The binder covers a mixed surface of helices and loops on a 4Fe-4S ferredoxin-type domain-containing protein, where hydrophobic side chains lie among charged residues and exposed backbone groups. It is a 65-residue minibinder, and its three helices all reach this surface. The structures and the changes in binding described here are computed, not measured.

Target sequence: MEHIVKPWHGIPREEIDWHPEVDEELCIGCGLCVTGCGRMVYRFDYEKKNPVVFAPLNCMVACVTCFNTCPQHAISFPSVSTIHKWIKKHKLIQKTREELDSNREKFELPK

Starting binder sequence: GDEERYVRFNISMNLIMRMALAGEISLDEAKRMLADAAQRFLRPGSEYEEIYLVQYIDFVDFLEQ

Predicted structure:
Amino acid sequence: MEHIVKPWHGIPREEIDWHPEVDEELCIGCGLCVTGCGRMVYRFDYEKKNPVVFAPLNCMVACVTCFNTCPQHAISFPSVSTIHKWIKKHKLIQKTREELDSNREKFELPK
Amino acid sequence: GDEERYVRFNISMNLIMRMALAGEISLDEAKRMLADAAQRFLRPGSEYEEIYLVQYIDFVDFLEQ
């Protein structure tokens, strides 16, 4: 099932520079990032034995899971603190509260 | 520290996402589990809790597709 890239809090996702980069010199081809990513950002190139950042816009903004689980530390991201500053600058906490209030059934926790 | 806790939260978030996409848990179960992970790992009032609140919308939207 393909997932459609949606605006991130009203901002075109392509304007947000958050996705992994893989250093092929450090990578050992273990595939952990490919199978471990819940957003299916990666595909595996079976001939080269390397991950491919196939769907960078699917990456969850500020997620650093694969950077931290990579055994060779071959994956890099921009700074998480930059994302937090951006959240504050654009008042995204307030926008999030408004969206939650307007879409209660969608976002409320089950009883 | 807070950064290490955020890493643990991120790993949990990815696992929960994978379970939901595999049909092992429902969307409602995924929401509950993610909120529980955030409460367990993220310090109230921290920058990481604020990031989580913004991520929650994206998490639910992605799973609904």

## Mutant 1: Leu21→Thr/Phe59→Trp

With Leu21→Thr/Phe59→Trp, predicted binding is about the same as for the starting design, which is kept. Binder Leu21, in helix 1, only grazes the target, and threonine makes no lasting contact. In helix 3, tryptophan rests on the target's Met60 just as phenylalanine does. The bigger ring finds no new partner, which may be why the pair brings no gain.

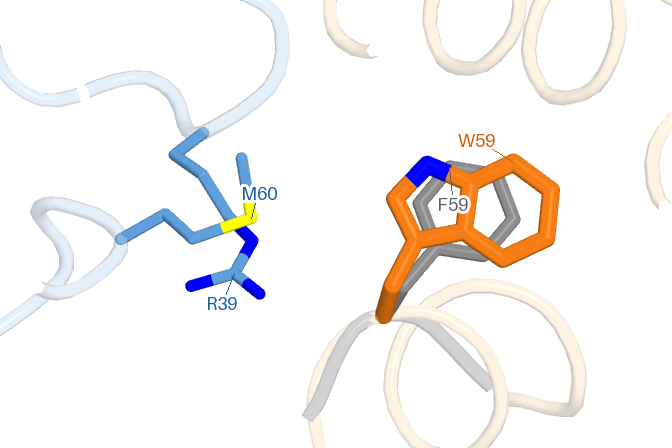
Phe59→Trp beside target Arg39 and Met60, with the old side chain in gray, the new one in orange and target residues in blue. Throughout, dashed lines are the polar contacts of just the one model drawn; a bond that most other predictions lack is treated as absent in the text.

## Mutant 2: Glu47→Ser

Glu47→Ser is predicted to strengthen binding, and this becomes the best design so far. Both side chains lie against the target's His84, so the local contact doesn't explain the gain. Farther along helix 3, binder Asp58 trades its salt bridge with target Arg39 for hydrogen bonds to target Trp8 and His9. The benefit may therefore be indirect, through how the helix sits.

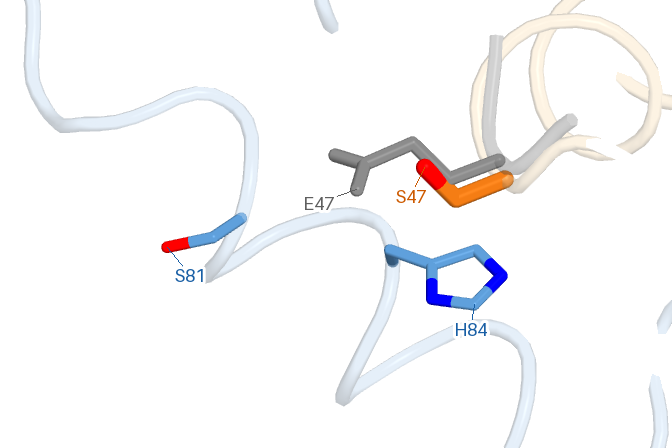
Glu47→Ser with target Ser81 and His84.

## Mutant 3: Lys31→Met/Val54→Asn

Predicted binding is much weaker with Lys31→Met/Val54→Asn, so both mutations are dropped. In helix 2, methionine gives up the lysine's hydrogen bond to the backbone of target Lys106 and leans on target Phe107 and Pro110. In helix 3, Asn54 adds hydrogen bonds to target His9 and Thr96 but loses the valine's contact with target Ile87. Putting an amide in largely hydrophobic surroundings could be costly, though either mutation may be responsible.

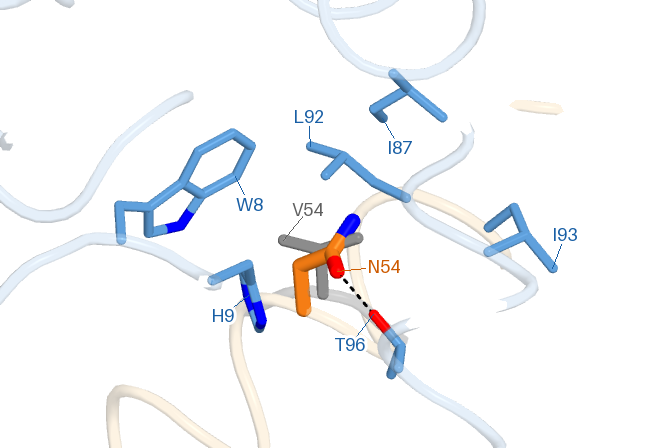
Val54→Asn among target Trp8, His9, Ile87, Leu92, Ile93 and Thr96.

## Mutant 4: Asp61→Trp

Asp61→Trp weakens predicted binding and is not kept. The binder's aspartate, in helix 3, forms a salt bridge with target Lys106 while sitting near the like charge of target Glu99. Tryptophan removes that repulsion, hydrogen-bonds to Glu99 and lies against target Lys106 and Phe107. These gains apparently don't make up for losing the salt bridge, along with binder Asp58's hydrogen bonds to target Trp8 and His9.

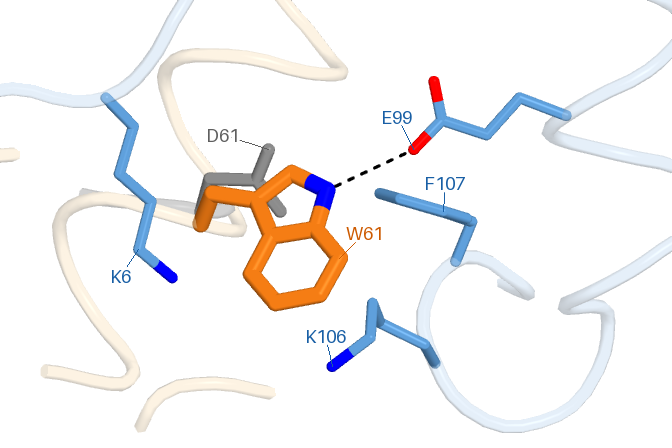
Asp61→Trp with target Lys6, Glu99, Lys106 and Phe107.

## Mutant 5: Tyr6→Phe

For Tyr6→Phe, predicted binding is weaker, and the tyrosine stays. Without its hydroxyl, this helix 1 ring can no longer hydrogen-bond to the backbone of target Ala62. It touches target Ala62 and Val64 but leaves Val80. Binder Asn14 and Arg32 also lose hydrogen bonds to the target's backbone, so the drop can't be pinned on the hydroxyl alone.

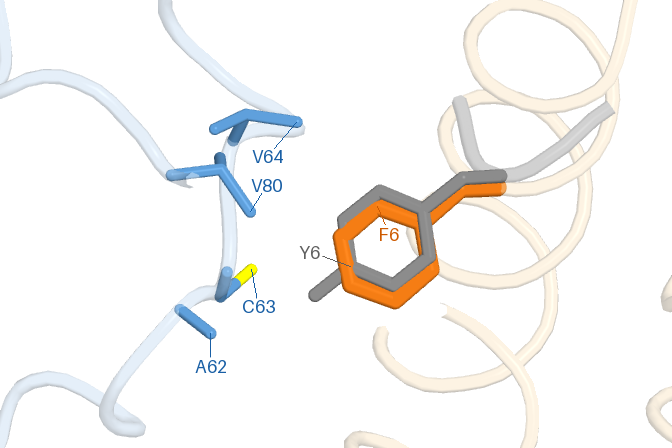
Tyr6→Phe near target Ala62, Cys63, Val64 and Val80.

## Mutant 6: Gln55→Asn

Gln55→Asn is predicted to weaken binding and is set aside. In the middle of helix 3, the shorter amide keeps the contact with target Met60 and the hydrogen bond to the backbone of target Val61, and adds a bond to target Trp8. Meanwhile, binder Asp58 loses its bonds to Trp8 and His9. The asparagine may be competing with its neighbor, so an extra hydrogen bond need not be a net gain.

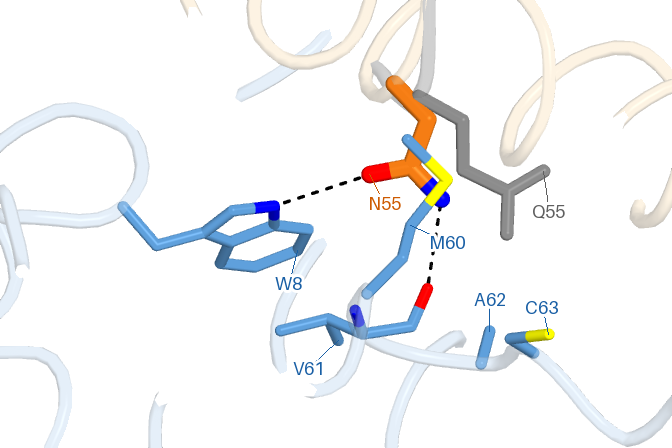
Gln55→Asn with target Trp8, Met60, Val61, Ala62 and Cys63.

## Mutant 7: Val54→Leu

Predicted binding is stronger with Val54→Leu, which joins Ser47 in the best design so far. Leucine keeps the valine's contacts with target Trp8, His9 and Ile87, as well as the backbone hydrogen bond to His9, and also reaches target Leu92. One more carbon probably fills this largely hydrophobic pocket better. That fits the earlier asparagine, which is polar and reaches neither Ile87 nor Leu92.

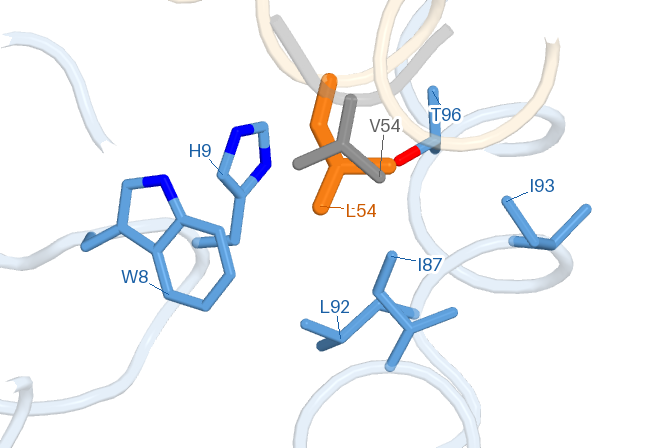
Val54→Leu among target Trp8, His9, Ile87, Leu92, Ile93 and Thr96.

## Mutant 8: Asp58→Glu

Asp58→Glu gives weaker predicted binding, so the aspartate remains. The binder's Asp58 hydrogen-bonds to both Trp8 and His9 of the target. Glutamate keeps the Trp8 bond and lies against target Trp8 and Met60, but loses His9. Since the charge is unchanged, length is the likely problem: the extra methylene seems to carry the carboxylate past the spot where it can serve both partners.

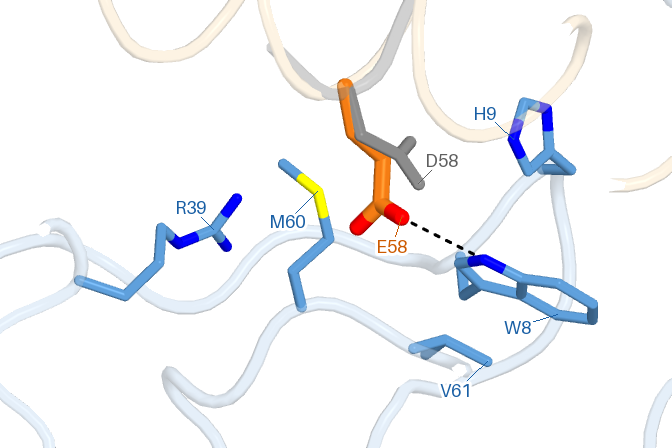
Asp58→Glu with target Trp8, His9, Arg39, Met60 and Val61.

## Mutant 9: Asp61→Ile/Phe62→Asp

The pair Asp61→Ile/Phe62→Asp is predicted to weaken binding sharply and is discarded. Near the end of helix 3, Ile61 touches target Phe107 but cannot form the salt bridge to target Lys106. Asp62 makes salt bridges with target Lys6 and Arg39, at the cost of the phenylalanine's packing against target His3, Arg39 and Met40. Exposed ion pairs may be a poor exchange for that ring, although the two mutations can't be separated here.

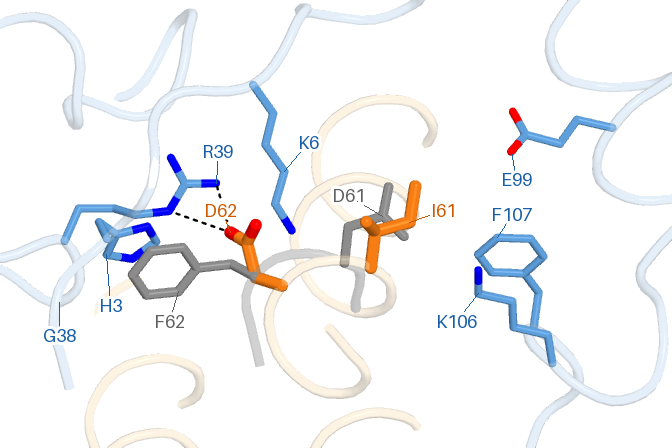
Phe62→Asp and Asp61→Ile with target His3, Lys6, Gly38, Arg39, Glu99, Lys106 and Phe107.

## Mutant 10: Asp58→Lys

With Asp58→Lys, predicted binding is far weaker, and the best design so far stands. Lysine lies along target Trp8 and His9 and hydrogen-bonds to the backbone of target Pro7, but loses the aspartate's bonds to Trp8 and His9. It also brings a positive charge near target Arg39. Taken with the glutamate result, this suggests the site prefers a short, negatively charged acceptor.

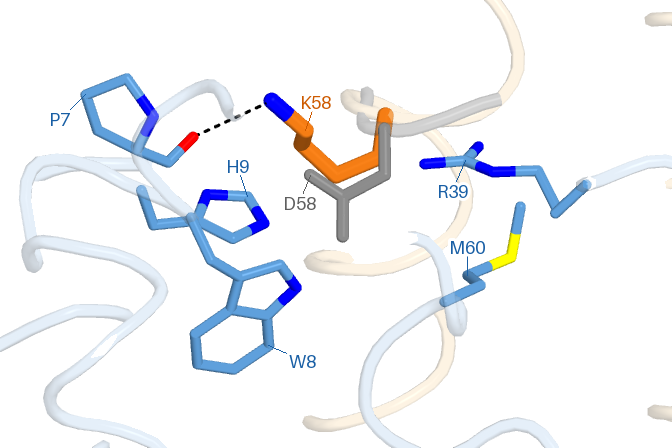
Asp58→Lys with target Pro7, Trp8, His9, Arg39 and Met60.

## Mutant 11: Val7→Arg/Met17→Phe

Val7→Arg/Met17→Phe leaves predicted binding weaker, and neither is carried forward. Arg7 keeps the valine's contact with target Asn68 and extends to target Phe67, while Phe17 covers target Gly38 and Arg39 as the methionine does. Between them, binder Ile11 and Asn14 both lose interactions with target Thr65. The added bulk may disturb the seating of helix 1, but which mutation matters is unclear.

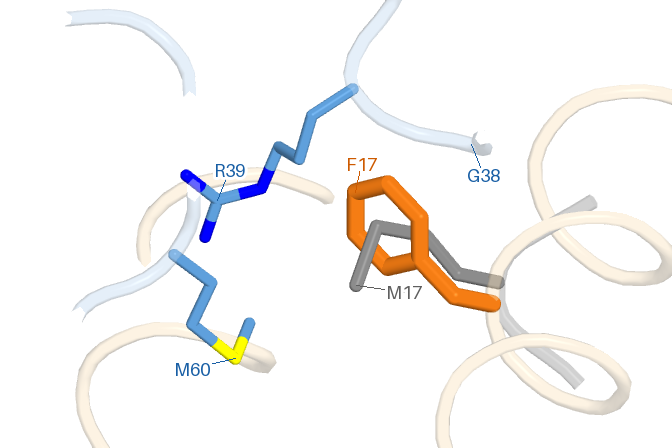
Met17→Phe beside target Gly38, Arg39 and Met60.

## Mutant 12: Tyr56→Phe

Tyr56→Phe makes no appreciable difference to predicted binding, so the tyrosine is retained. This helix 3 ring still rests on target Phe107 and Leu109, although the hydrogen bond to the Phe107 backbone is gone. That bond appears dispensable, perhaps because binder Lys31 picks up another to the backbone of target Glu108.

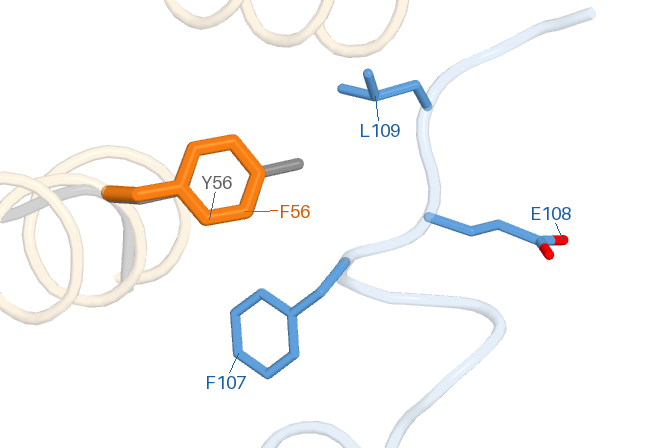
Tyr56→Phe with target Phe107, Glu108 and Leu109.

## Mutant 13: Leu54→Gly

Leu54→Gly is predicted to make binding much weaker, and the leucine stays. Glycine only brushes target Trp8, His9 and Thr96, and has no side chain to reach target Ile87 or Leu92. Binder Asp58 also loses its hydrogen bond to Trp8. An empty pocket is the likely cause, in line with leucine beating valine, and glycine's flexibility in mid-helix may add to the cost.

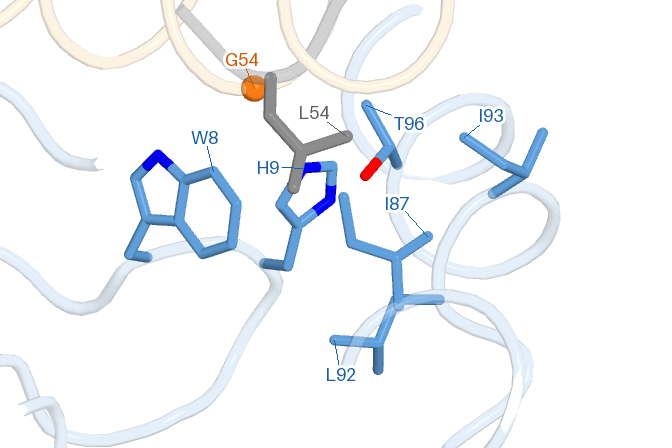
Leu54→Gly among target Trp8, His9, Ile87, Leu92, Ile93 and Thr96.

## Mutant 14: Val7→Gly/Ala35→His

Predicted binding is stronger for Val7→Gly/Ala35→His, and both mutations enter the best design so far. Gly7 gives up most of the valine's contact with target Asn68, while His35, in helix 2, touches target Leu109 as the alanine does. Along helix 1, binder Asn10, Ile11 and Leu21 gain contacts with target Val64, Asn68 and Gly38, respectively. Glycine may let that helix settle differently, or histidine may cover Leu109 better; neither is tested alone.

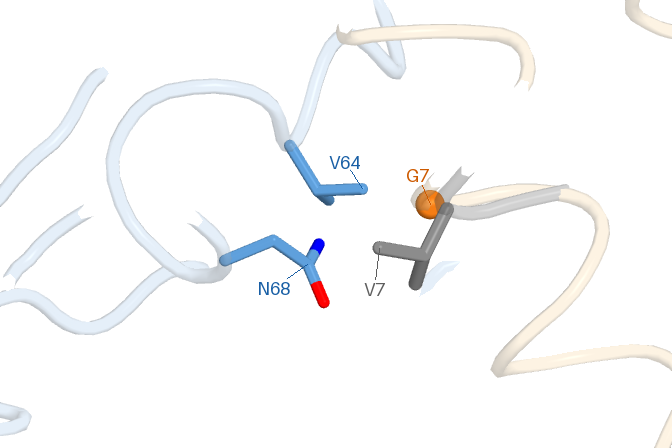
Val7→Gly next to target Val64 and Asn68.

## Mutant 15: Tyr6→Met

Tyr6→Met leaves predicted binding essentially unchanged and is not adopted. Methionine makes no persistent target contact, giving up both the hydrogen bond to the backbone of target Ala62 and the packing on target Val64. That bond is therefore not essential, at least in a binder that now carries Gly7. The contacts don't explain why methionine is tolerated when phenylalanine is not, though the two are tried in different backgrounds.

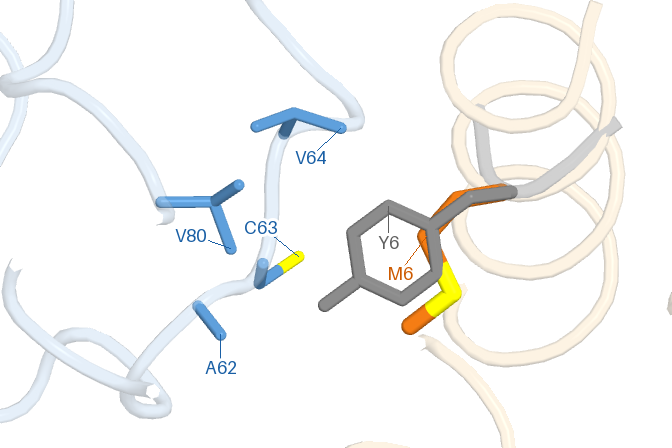
Tyr6→Met near target Ala62, Cys63, Val64 and Val80.

## Mutant 16: Gly7→Asn/Arg32→Gly

Gly7→Asn/Arg32→Gly is predicted to weaken binding, so neither is kept. Asn7 touches and hydrogen-bonds to target Asn68. In helix 2, Gly32 loses most of the arginine's packing on target Leu109 and Pro110, along with its hydrogen bond to the Pro110 backbone. A looser hold on the target's tail is a plausible cause, but restoring a side chain at binder position 7 could also contribute.

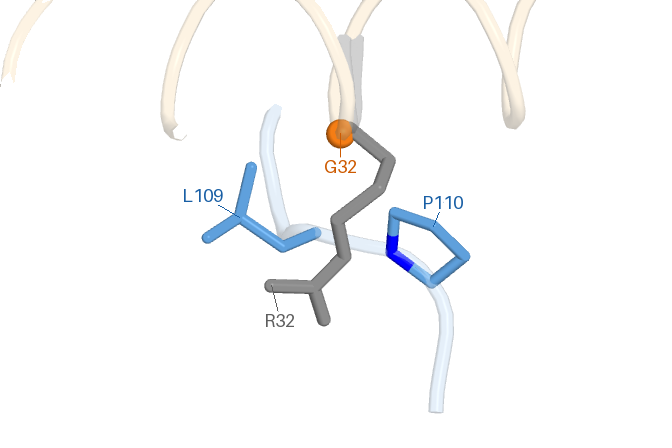
Arg32→Gly beside target Leu109 and Pro110.

## What this target wants from a binder

The best design overall is mutant 14, which carries Val7→Gly/Ala35→His/Glu47→Ser/Val54→Leu. Its predicted binding is much stronger than that of the starting design, and its interface is modelled with confidence.

Final binder sequence: GDEERYGRFNISMNLIMRMALAGEISLDEAKRMLHDAAQRFLRPGSSYEEIYLLQYIDFVDFLEQ

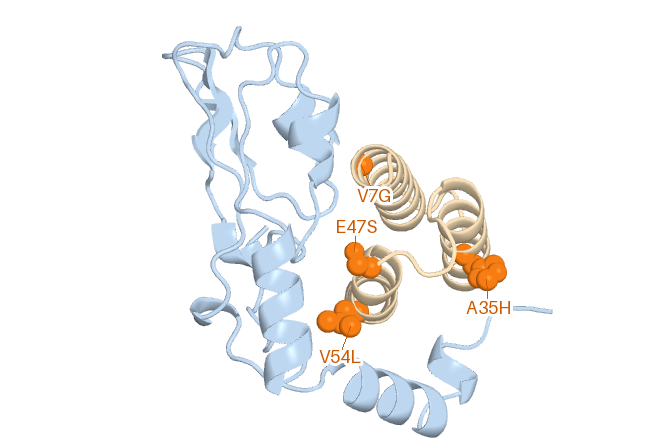
The whole final complex, with the target in pale blue, the binder in pale orange and the side chains that differ from the start as orange spheres.

The clearest preferences in the predictions lie on binder helix 3. Position 54 favors a hydrophobic side chain long enough to reach target Ile87 and Leu92, with leucine the best of those tried. Position 58 favors aspartate, hydrogen-bonded to target Trp8 and His9. The predictions also prefer glutamine to asparagine at 55, serine to glutamate at 47, and an aspartate at 61 paired with target Lys106. Binder Phe62 looks worth keeping against target His3 and Arg39, though that evidence comes from a double mutant.

Helix 1 meets the target's backbone through Asn10, Asn14 and Arg18, and helix 2 holds the target's tail through Lys31 and Arg32, but none of these is tested singly. Gly7 and His35 are favored as a pair. The binder tolerates phenylalanine at 56, methionine at 6 in the Gly7 background, and Thr21 together with Trp59.

The predictions argue against emptying the pocket at binder position 54, and probably against making it polar. They also disfavor lengthening the side chain or reversing the charge at 58, a hydrophobic replacement at 61, and phenylalanine at 6. A new hydrogen bond or salt bridge often fails to help here when it comes at the expense of existing interactions.